# Designing a nanobody against a TetR family regulator

The target is a TetR family transcriptional regulator from Pseudonocardiaceae.

Target sequence: MQIKREFADGLGLTPTEAARRAQIIDATIEVIAEFGYARTSFARIIARAGLSSTRMISYHFTDKTELITATLLALIDDHDRFVTERSPMDHDRAAMLRSVLTAEIDYLASEPKAASALTEIAGNARDSDGSPLFEVVVYDLRVGRLARQLTQGQREGVFGAFDAEIMARAIRATVEDIAQRLSGDPGLDLRHHAAEITALFARATSPG

The site spans a helix carrying D80, R81, T84 and E85, the loop from S87 to H91, and further helical surface including M96, R145, R148, Q149 and Q152.

The binder is a nanobody, numbered sequentially along its chain.

Starting sequence: EVQLVESGGGLVQAGGSLRLSCVASGITYSMPYMAWYRQPPGNERDWVATIKGDKTEYADSVKGRFTVSRDNAKNTLYLQMNSLEPEDTATYYCWDGFNYIWGQGTLVTVSS

Predicted starting complex, target first:
Amino acid sequence: MQIKREFADGLGLTPTEAARRAQIIDATIEVIAEFGYARTSFARIIARAGLSSTRMISYHFTDKTELITATLLALIDDHDRFVTERSPMDHDRAAMLRSVLTAEIDYLASEPKAASALTEIAGNARDSDGSPLFEVVVYDLRVGRLARQLTQGQREGVFGAFDAEIMARAIRATVEDIAQRLSGDPGLDLRHHAAEITALFARATSPG
Amino acid sequence: EVQLVESGGGLVQAGGSLRLSCVASGITYSMPYMAWYRQPPGNERDWVATIKGDKTEYADSVKGRFTVSRDNAKNTLYLQMNSLEPEDTATYYCWDGFNYIWGQGTLVTVSS
């Protein structure tokens, strides 16, 4: 994954600062994807980035929480751009839902380290009291956005009657199961899964 | 939490122009997929224009008269409306295609 200049410009960074932060974030993604969230350390990150000292990380990020927050925001931005590139310009809500499902599965194949890191942070990041660190953002990313899309389609008569949040959770759970199975079986037929899941939820959301 | 707030609506005579703004708050990254919709009185919400990355697309009824644009530094989406006609009278809504949320709307009334 490559951090975009527009994202860094929004933070008010010089080009040199932006480049170093992007290097550290990219290494962080790789370390999280390889070792998991809990075993991610500044020492592992500097080794992956080819940097000489953990001070090079702490110059840009006060602590692990700040680095993980910046990493999560970069991952979300990258995922959103990936989905946008594949989104239809027309406004058929059924077509938009199929596009999102297909793009989610394609993302797993195209950006496996980024997808793994996002899942690790979402599931395992905790503050010092053990509470989930990004609970609101994670909920919205996994469930909230999709529930709103389904609700809008229901209002338009494109989708049938169902609990939109429960449907969104069912869809998300299915995608996450595919992601977990892919990690244990790189030969999993993702094209087949995308076709089957898209057909399943097209039928489940149909008005009737 | 992302919030969208439209402004710039009002009363204008046929043939006139207005520029609508939609300011996004609560998100610190770009707005790569945005759209304008409108809801004429007593009717359903109709698509008007989309901006996705560097690409734009328009409904046939507004093509050549309306222009959508974005200023990422200000987190603002614009709709420039020229050669307005009474049939353009509607509440105009900003829509965020990532978060799937709507603004509150701004009313445009075009008088003959």

All structures and binding effects here come from computation, with nothing measured. Each trial makes swaps in the working design, the best binder so far, and is compared with it.

## Trial 1: A35V, T56R, Y100L

Our model estimates that A35V, T56R and Y100L together diminish binding. Binder A35 has no steady contact and T56 only grazes target M89, but Y100, in CDR3, rests against target R145 and Q149 and hydrogen bonds to the latter. Leucine cannot form that side-chain bond, making it a suspect. The variant has no reliable pose to check, and the starting design stays.

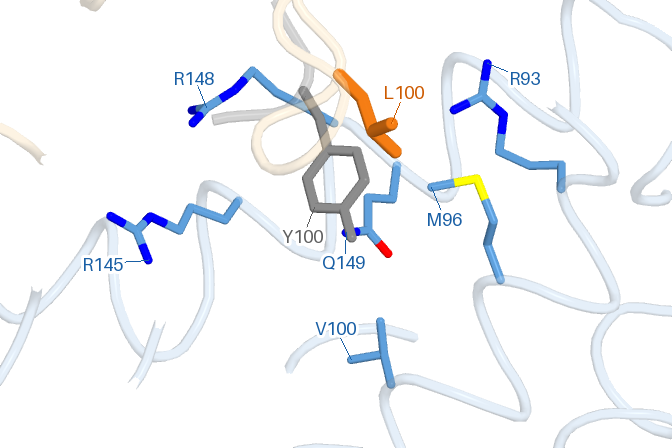
Y100L near target R145, R148 and Q149, with the old side chain gray, the new one orange and target residues blue. Dashes in these pictures mark polar contacts in a single prediction; the description keeps to bonds found in a majority of the models.

## Trial 2: S30D, Y33K

After S30D and Y33K in CDR1, the binder is predicted to bind tighter. D30 turns a glancing contact into a salt bridge with target R81, though it also nears the like-charged target E6. K33 keeps the tyrosine's contact with target T84 and its hydrogen bond to the P88 backbone, and adds a bond to S87. Either new polar interaction could help, and both swaps enter the working design.

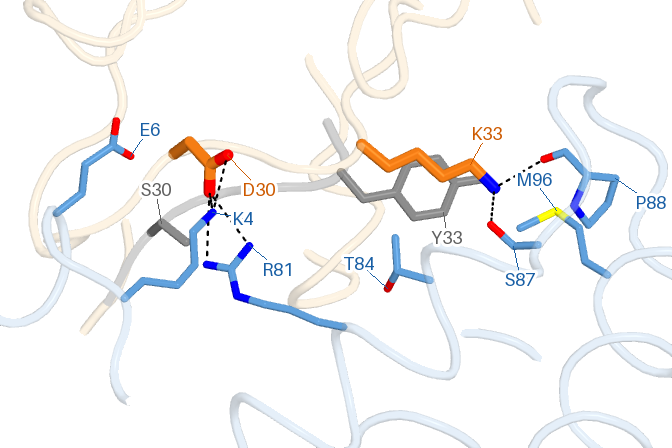
Y33K and S30D with target E6, R81, T84, S87 and P88.

## Trial 3: P32N, G97R, Y100F

If the binder receives P32N, G97R and Y100F, it is predicted to bind much less strongly. Binder P32 and G97 only brush the helix around target T84, while phenylalanine lacks the hydroxyl that Y100 can offer target Q149. No dependable pose emerges to separate these effects, and all three are dropped.

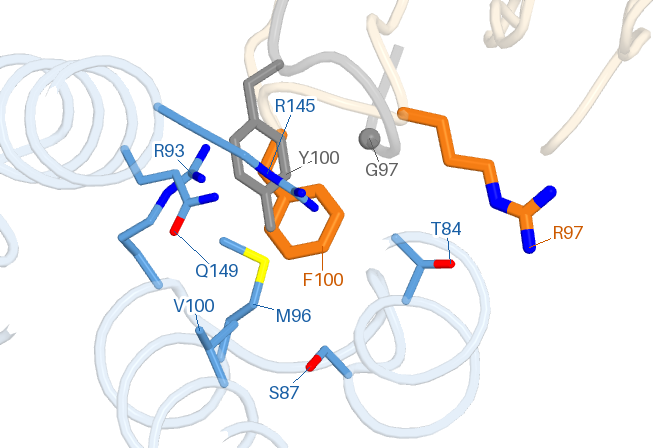
Y100F and G97R near target T84, R145 and Q149.

## Trial 4: E57I, Y100L

Where E57I and Y100L are made, predicted affinity falls sharply. Binder E57, in CDR2, lies against target M89, seemingly a reasonable neighbour for isoleucine. Losing the Y100 ring and its bond to target Q149 may matter more, but the new pose is too uncertain to tell. Neither swap is kept.

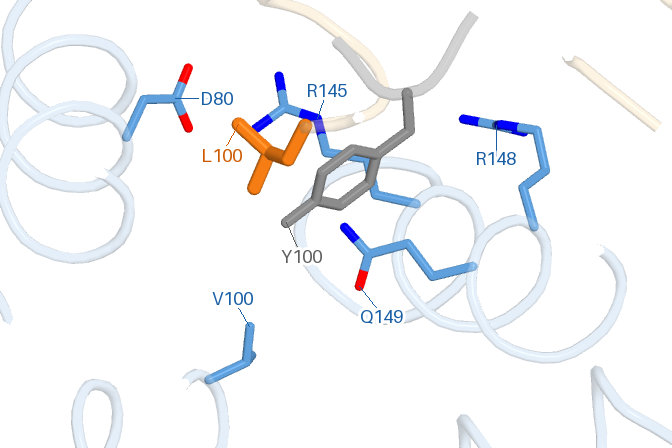
Y100L near target R145, R148 and Q149.

## Trial 5: P32A

Set against the working design, P32A comes out far worse in predicted binding. The proline hardly touches target R81 and T84, so contacts do not explain why the model loses a credible pose. Alanine may favor an unsuitable CDR1 shape. Proline stays.

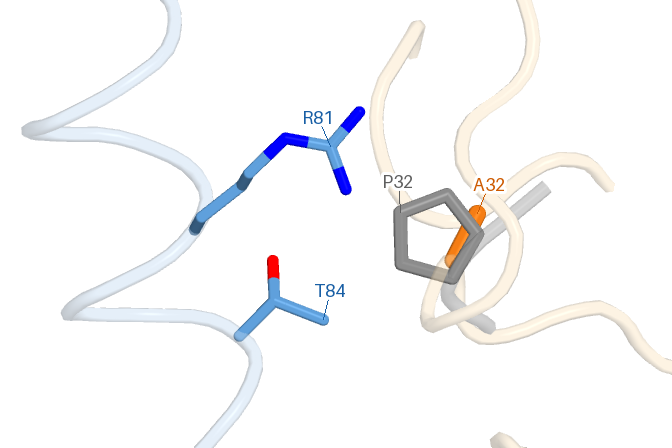
P32A, laid onto the earlier design's pose, beside target R81 and T84.

## Trial 6: Y29D, E57F

Our model estimates that Y29D with E57F greatly diminishes binding. Binder Y29 only skims target R81, while E57 contacts target M89. One swap adds a negative charge and the other replaces one with a bulky ring. Without a trustworthy pose the cause stays open, and both are discarded.

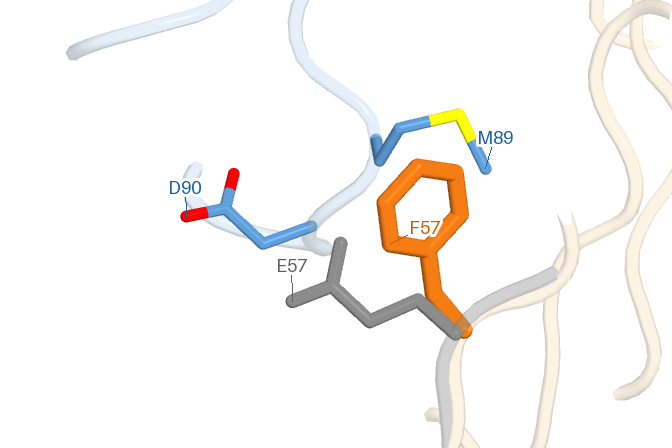
E57F, laid onto the earlier design's pose, near target M89 and D90.

## Trial 7: I101L

After I101L, the binder is expected to bind more loosely. The CDR3 isoleucine just reaches target R148, whereas the leucine meets target H91 in a different pose. Moving a side-chain branch may be enough to alter how the loop sits. Isoleucine is retained.

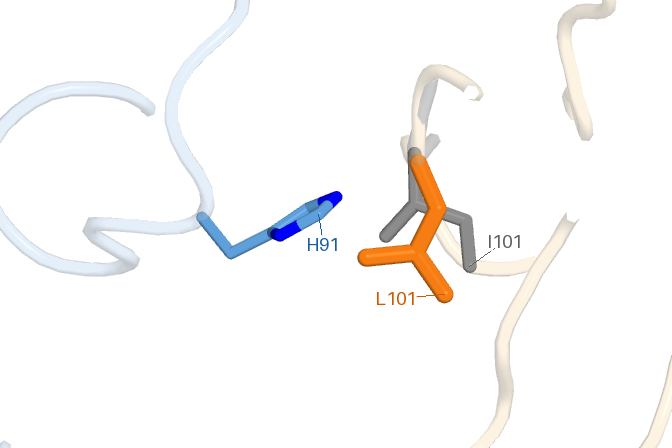
I101L beside target H91, with the old binder laid onto the new pose.

## Trial 8: T28I, D30S, G53R

If the binder receives T28I, D30S and G53R, it is expected to bind more strongly. The swapped positions do not show why: I28 has no steady contact, S30 gives up the salt bridge to target R81, and R53 puts a positive charge near that same arginine. Possible compensations are removing the acid near target E6 and a new hydrogen bond from binder W95 to target Q152. All three carry forward.

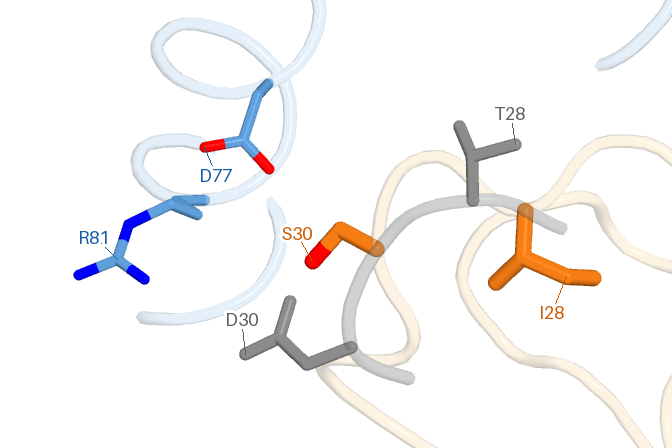
D30S and T28I near target D77 and R81, with the old binder laid onto the new pose.

## Trial 9: G97Q, Y100R

Where G97Q and Y100R are made, predicted affinity slips. Q97 only grazes target T84. In a changed pose, R100 forms a salt bridge with target D80 and a hydrogen bond to T84, but approaches the positive R145 and loses the tyrosine's backbone bonds to R148 and Q152. The new contacts apparently do not repay the rearrangement, and the pair is dropped.

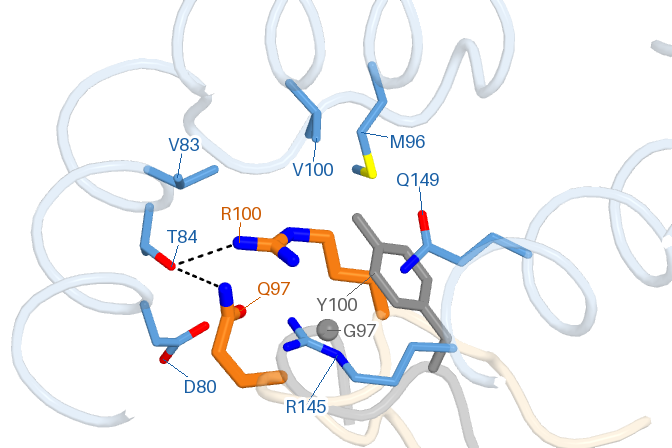
Y100R and G97Q with target D80, T84, M96, R145 and Q149.

## Trial 10: Y29M, Y100F

Compared with the working design, Y29M with Y100F is far worse in predicted binding. Binder position 29 loses only a faint contact with target D77, and F100 keeps the tyrosine's backbone bonds and its packing on target Q149. These contacts explain little, although binder W47 and W95 do lose their packing on target D90 and M96, respectively. The working design stands.

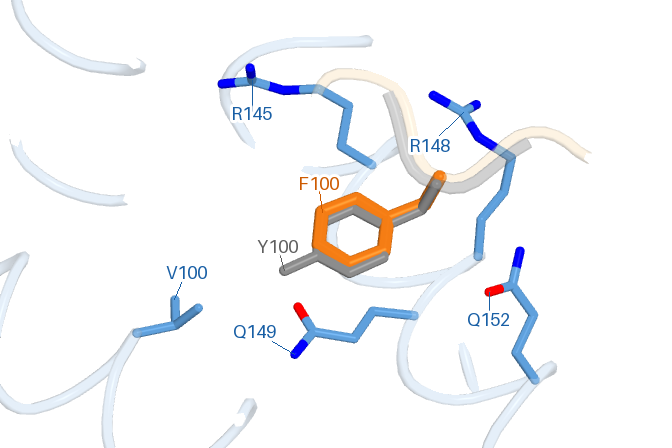
Y100F with target R148, Q149 and Q152.

## Trial 11: Y29G

Our model estimates that Y29G boosts binding. Neither residue makes much contact itself, but with glycine, binder P32 and F98 settle against target R81 and the S30 backbone hydrogen bonds to it. Binder R53 also no longer sits close to that like charge. Removing the side chain plausibly lets CDR1 fit the helix better, and the swap is adopted.

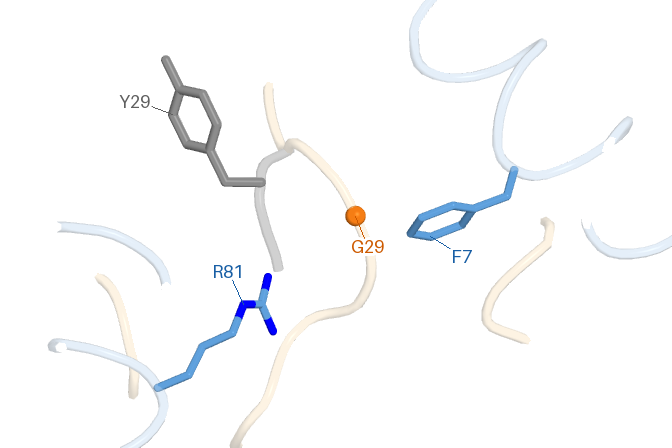
Y29G near target F7 and R81, with the old binder laid onto the new pose.

## Trial 12: N99Y, I101Y

After N99Y and I101Y, the binder is predicted to bind far more loosely. Y101 gains packing on target R148, but Y99 loses the asparagine's hydrogen bond to target R145. Binder S30 and P32 also lose their contacts with target R81. Two extra rings in CDR3 may disturb the wider fit, and neither is kept.

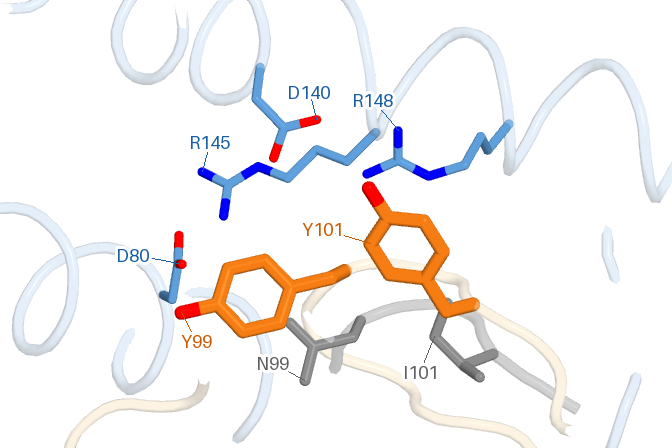
N99Y and I101Y with target R145 and R148.

## Trial 13: I28E, K52L, I101S

If the binder receives I28E, K52L and I101S, it is predicted to bind less strongly. L52 still lies against target E85 and M89, but cannot donate the lysine's hydrogen bonds to the E85 and S87 backbone, a plausible cost. Binder position 28 also loses a backbone bond to target R81, while position 101 remains peripheral. The set is discarded.

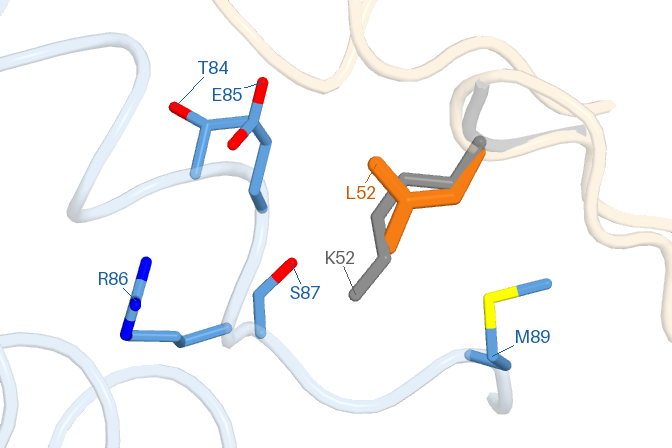
K52L with target E85, S87 and M89.

## Trial 14: P32N, K52R, F98L

Where P32N, K52R and F98L are made, predicted affinity climbs. R52 preserves both bonds to the target backbone, as suits another long hydrogen-bond donor. N32 and L98 lose contact with target R81 but keep T84, and L98 still meets D80 and R145. Binder K33 gains packing on target S87. No single swap can take the credit, though position 32 evidently can do without proline here. All three join the working design.

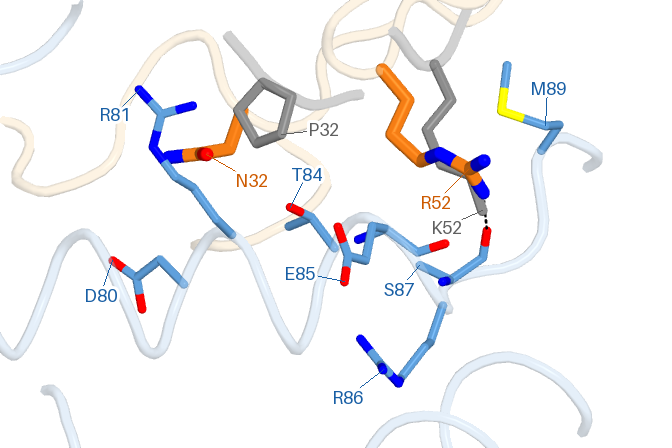
K52R and P32N with target T84, E85, S87 and M89.

## Trial 15: N99Q, Y100F, I101W

Relative to the working design, N99Q, Y100F and I101W give far worse predicted binding. W101 covers target R148 and Q152, but Q99 bonds to R148 and no longer to R145. F100 shifts to target R93 and M96, abandoning the bonds to Q149 and Q152. Added bulk seems a poor exchange for this polar network, so the swaps are dropped.

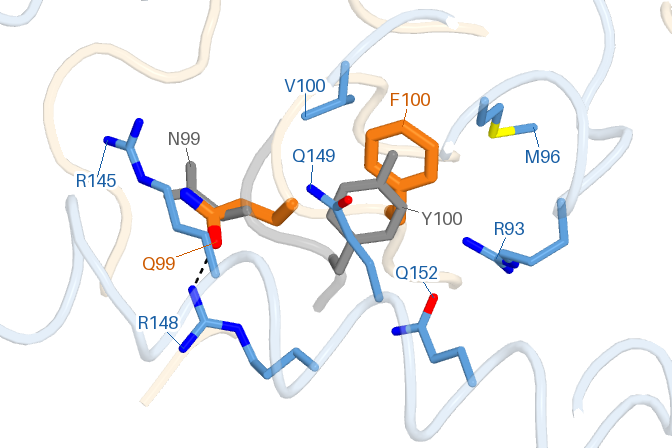
Y100F and N99Q with target R93, M96, R145, R148 and Q149.

## Trial 16: R53K, W95T, Y100L

Our model estimates that R53K, W95T and Y100L greatly diminish binding. K53 only brushes target E6. T95 loses the tryptophan's packing on target M96 and its bond to Q152, and L100 retains only packing on target Q149. The pose shifts, perhaps because two supporting rings are gone. The working design is unchanged.

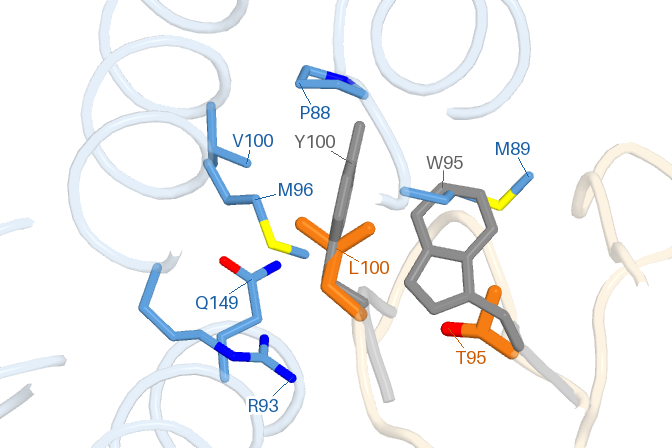
Y100L and W95T near target M96 and Q149, with the old binder laid onto the new pose.

## Trial 17: K33Y, R53G

After K33Y and R53G, which restore two starting residues, the binder is expected to bind more loosely. G53 removes a like charge near target R81, but Y33 lacks the lysine's hydrogen bond to target S87, and binder R52 loses its bond to the target E85 backbone. This fits a useful role for K33 without isolating it. Both reversions are rejected.

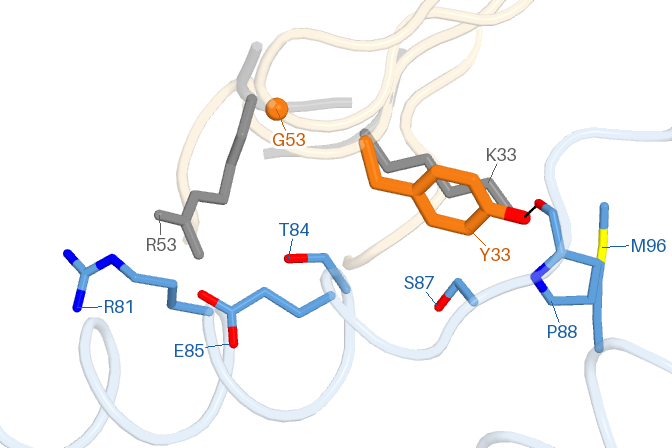
K33Y and R53G with target R81, T84, S87 and P88.

## Trial 18: R53L, K55Y, L98G

If the binder receives R53L, K55Y and L98G, it is expected to bind much less strongly. Binder R53 sits near target R81, K55 lies against M89, and L98 fits among D80, T84 and R145. Glycine could leave a gap there, but no convincing pose is available to confirm it. None is kept.

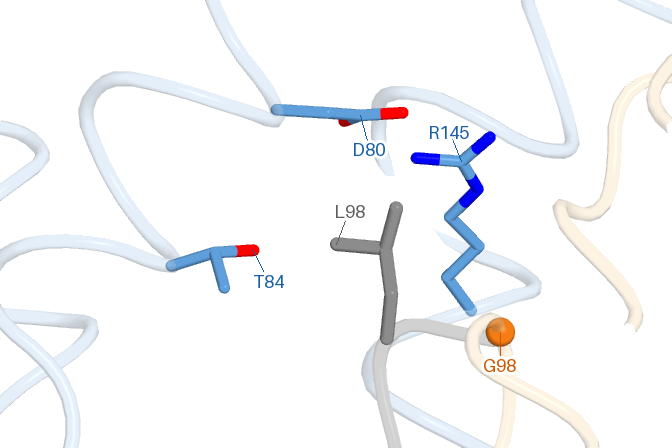
L98G near target D80, T84 and R145.

## What this target wants

The best design comes from trial 14 and is predicted to bind far better than the start, with a confidently modelled interface. It carries T28I, Y29G, P32N, Y33K, K52R, G53R and F98L.

Final sequence: EVQLVESGGGLVQAGGSLRLSCVASGIIGSMNKMAWYRQPPGNERDWVATIRRDKTEYADSVKGRFTVSRDNAKNTLYLQMNSLEPEDTATYYCWDGLNYIWGQGTLVTVSS

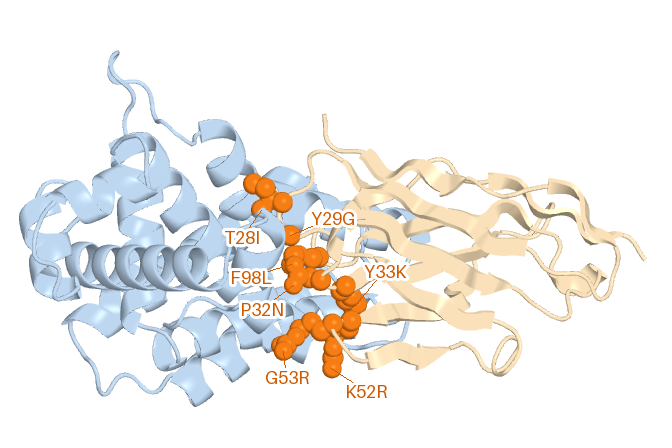
The final complex, with the target pale blue, the binder pale orange and side chains that differ from the start as orange spheres.

Along target E85 to P88, the predictions favor long hydrogen-bond donors: lysine at binder position 33 and arginine or lysine at 52. Binder T50, K55 and E57 surround target M89, while framework Y37 and W47 meet H91.

In CDR3, they favor keeping W95 against target M96 and Q152, a hydrophobic residue at 98, N99 for its bond to target R145, and Y100 against target Q149. Every variant replacing Y100 fares worse, although each includes other swaps.

Of the lone swaps, the predictions favor glycine at binder position 29 and disfavor alanine at 32 and leucine at 101, though all three positions make little contact when tested. They also argue against adding bulk at 99 and 101, or giving up established hydrogen bonds for packing or a new salt bridge.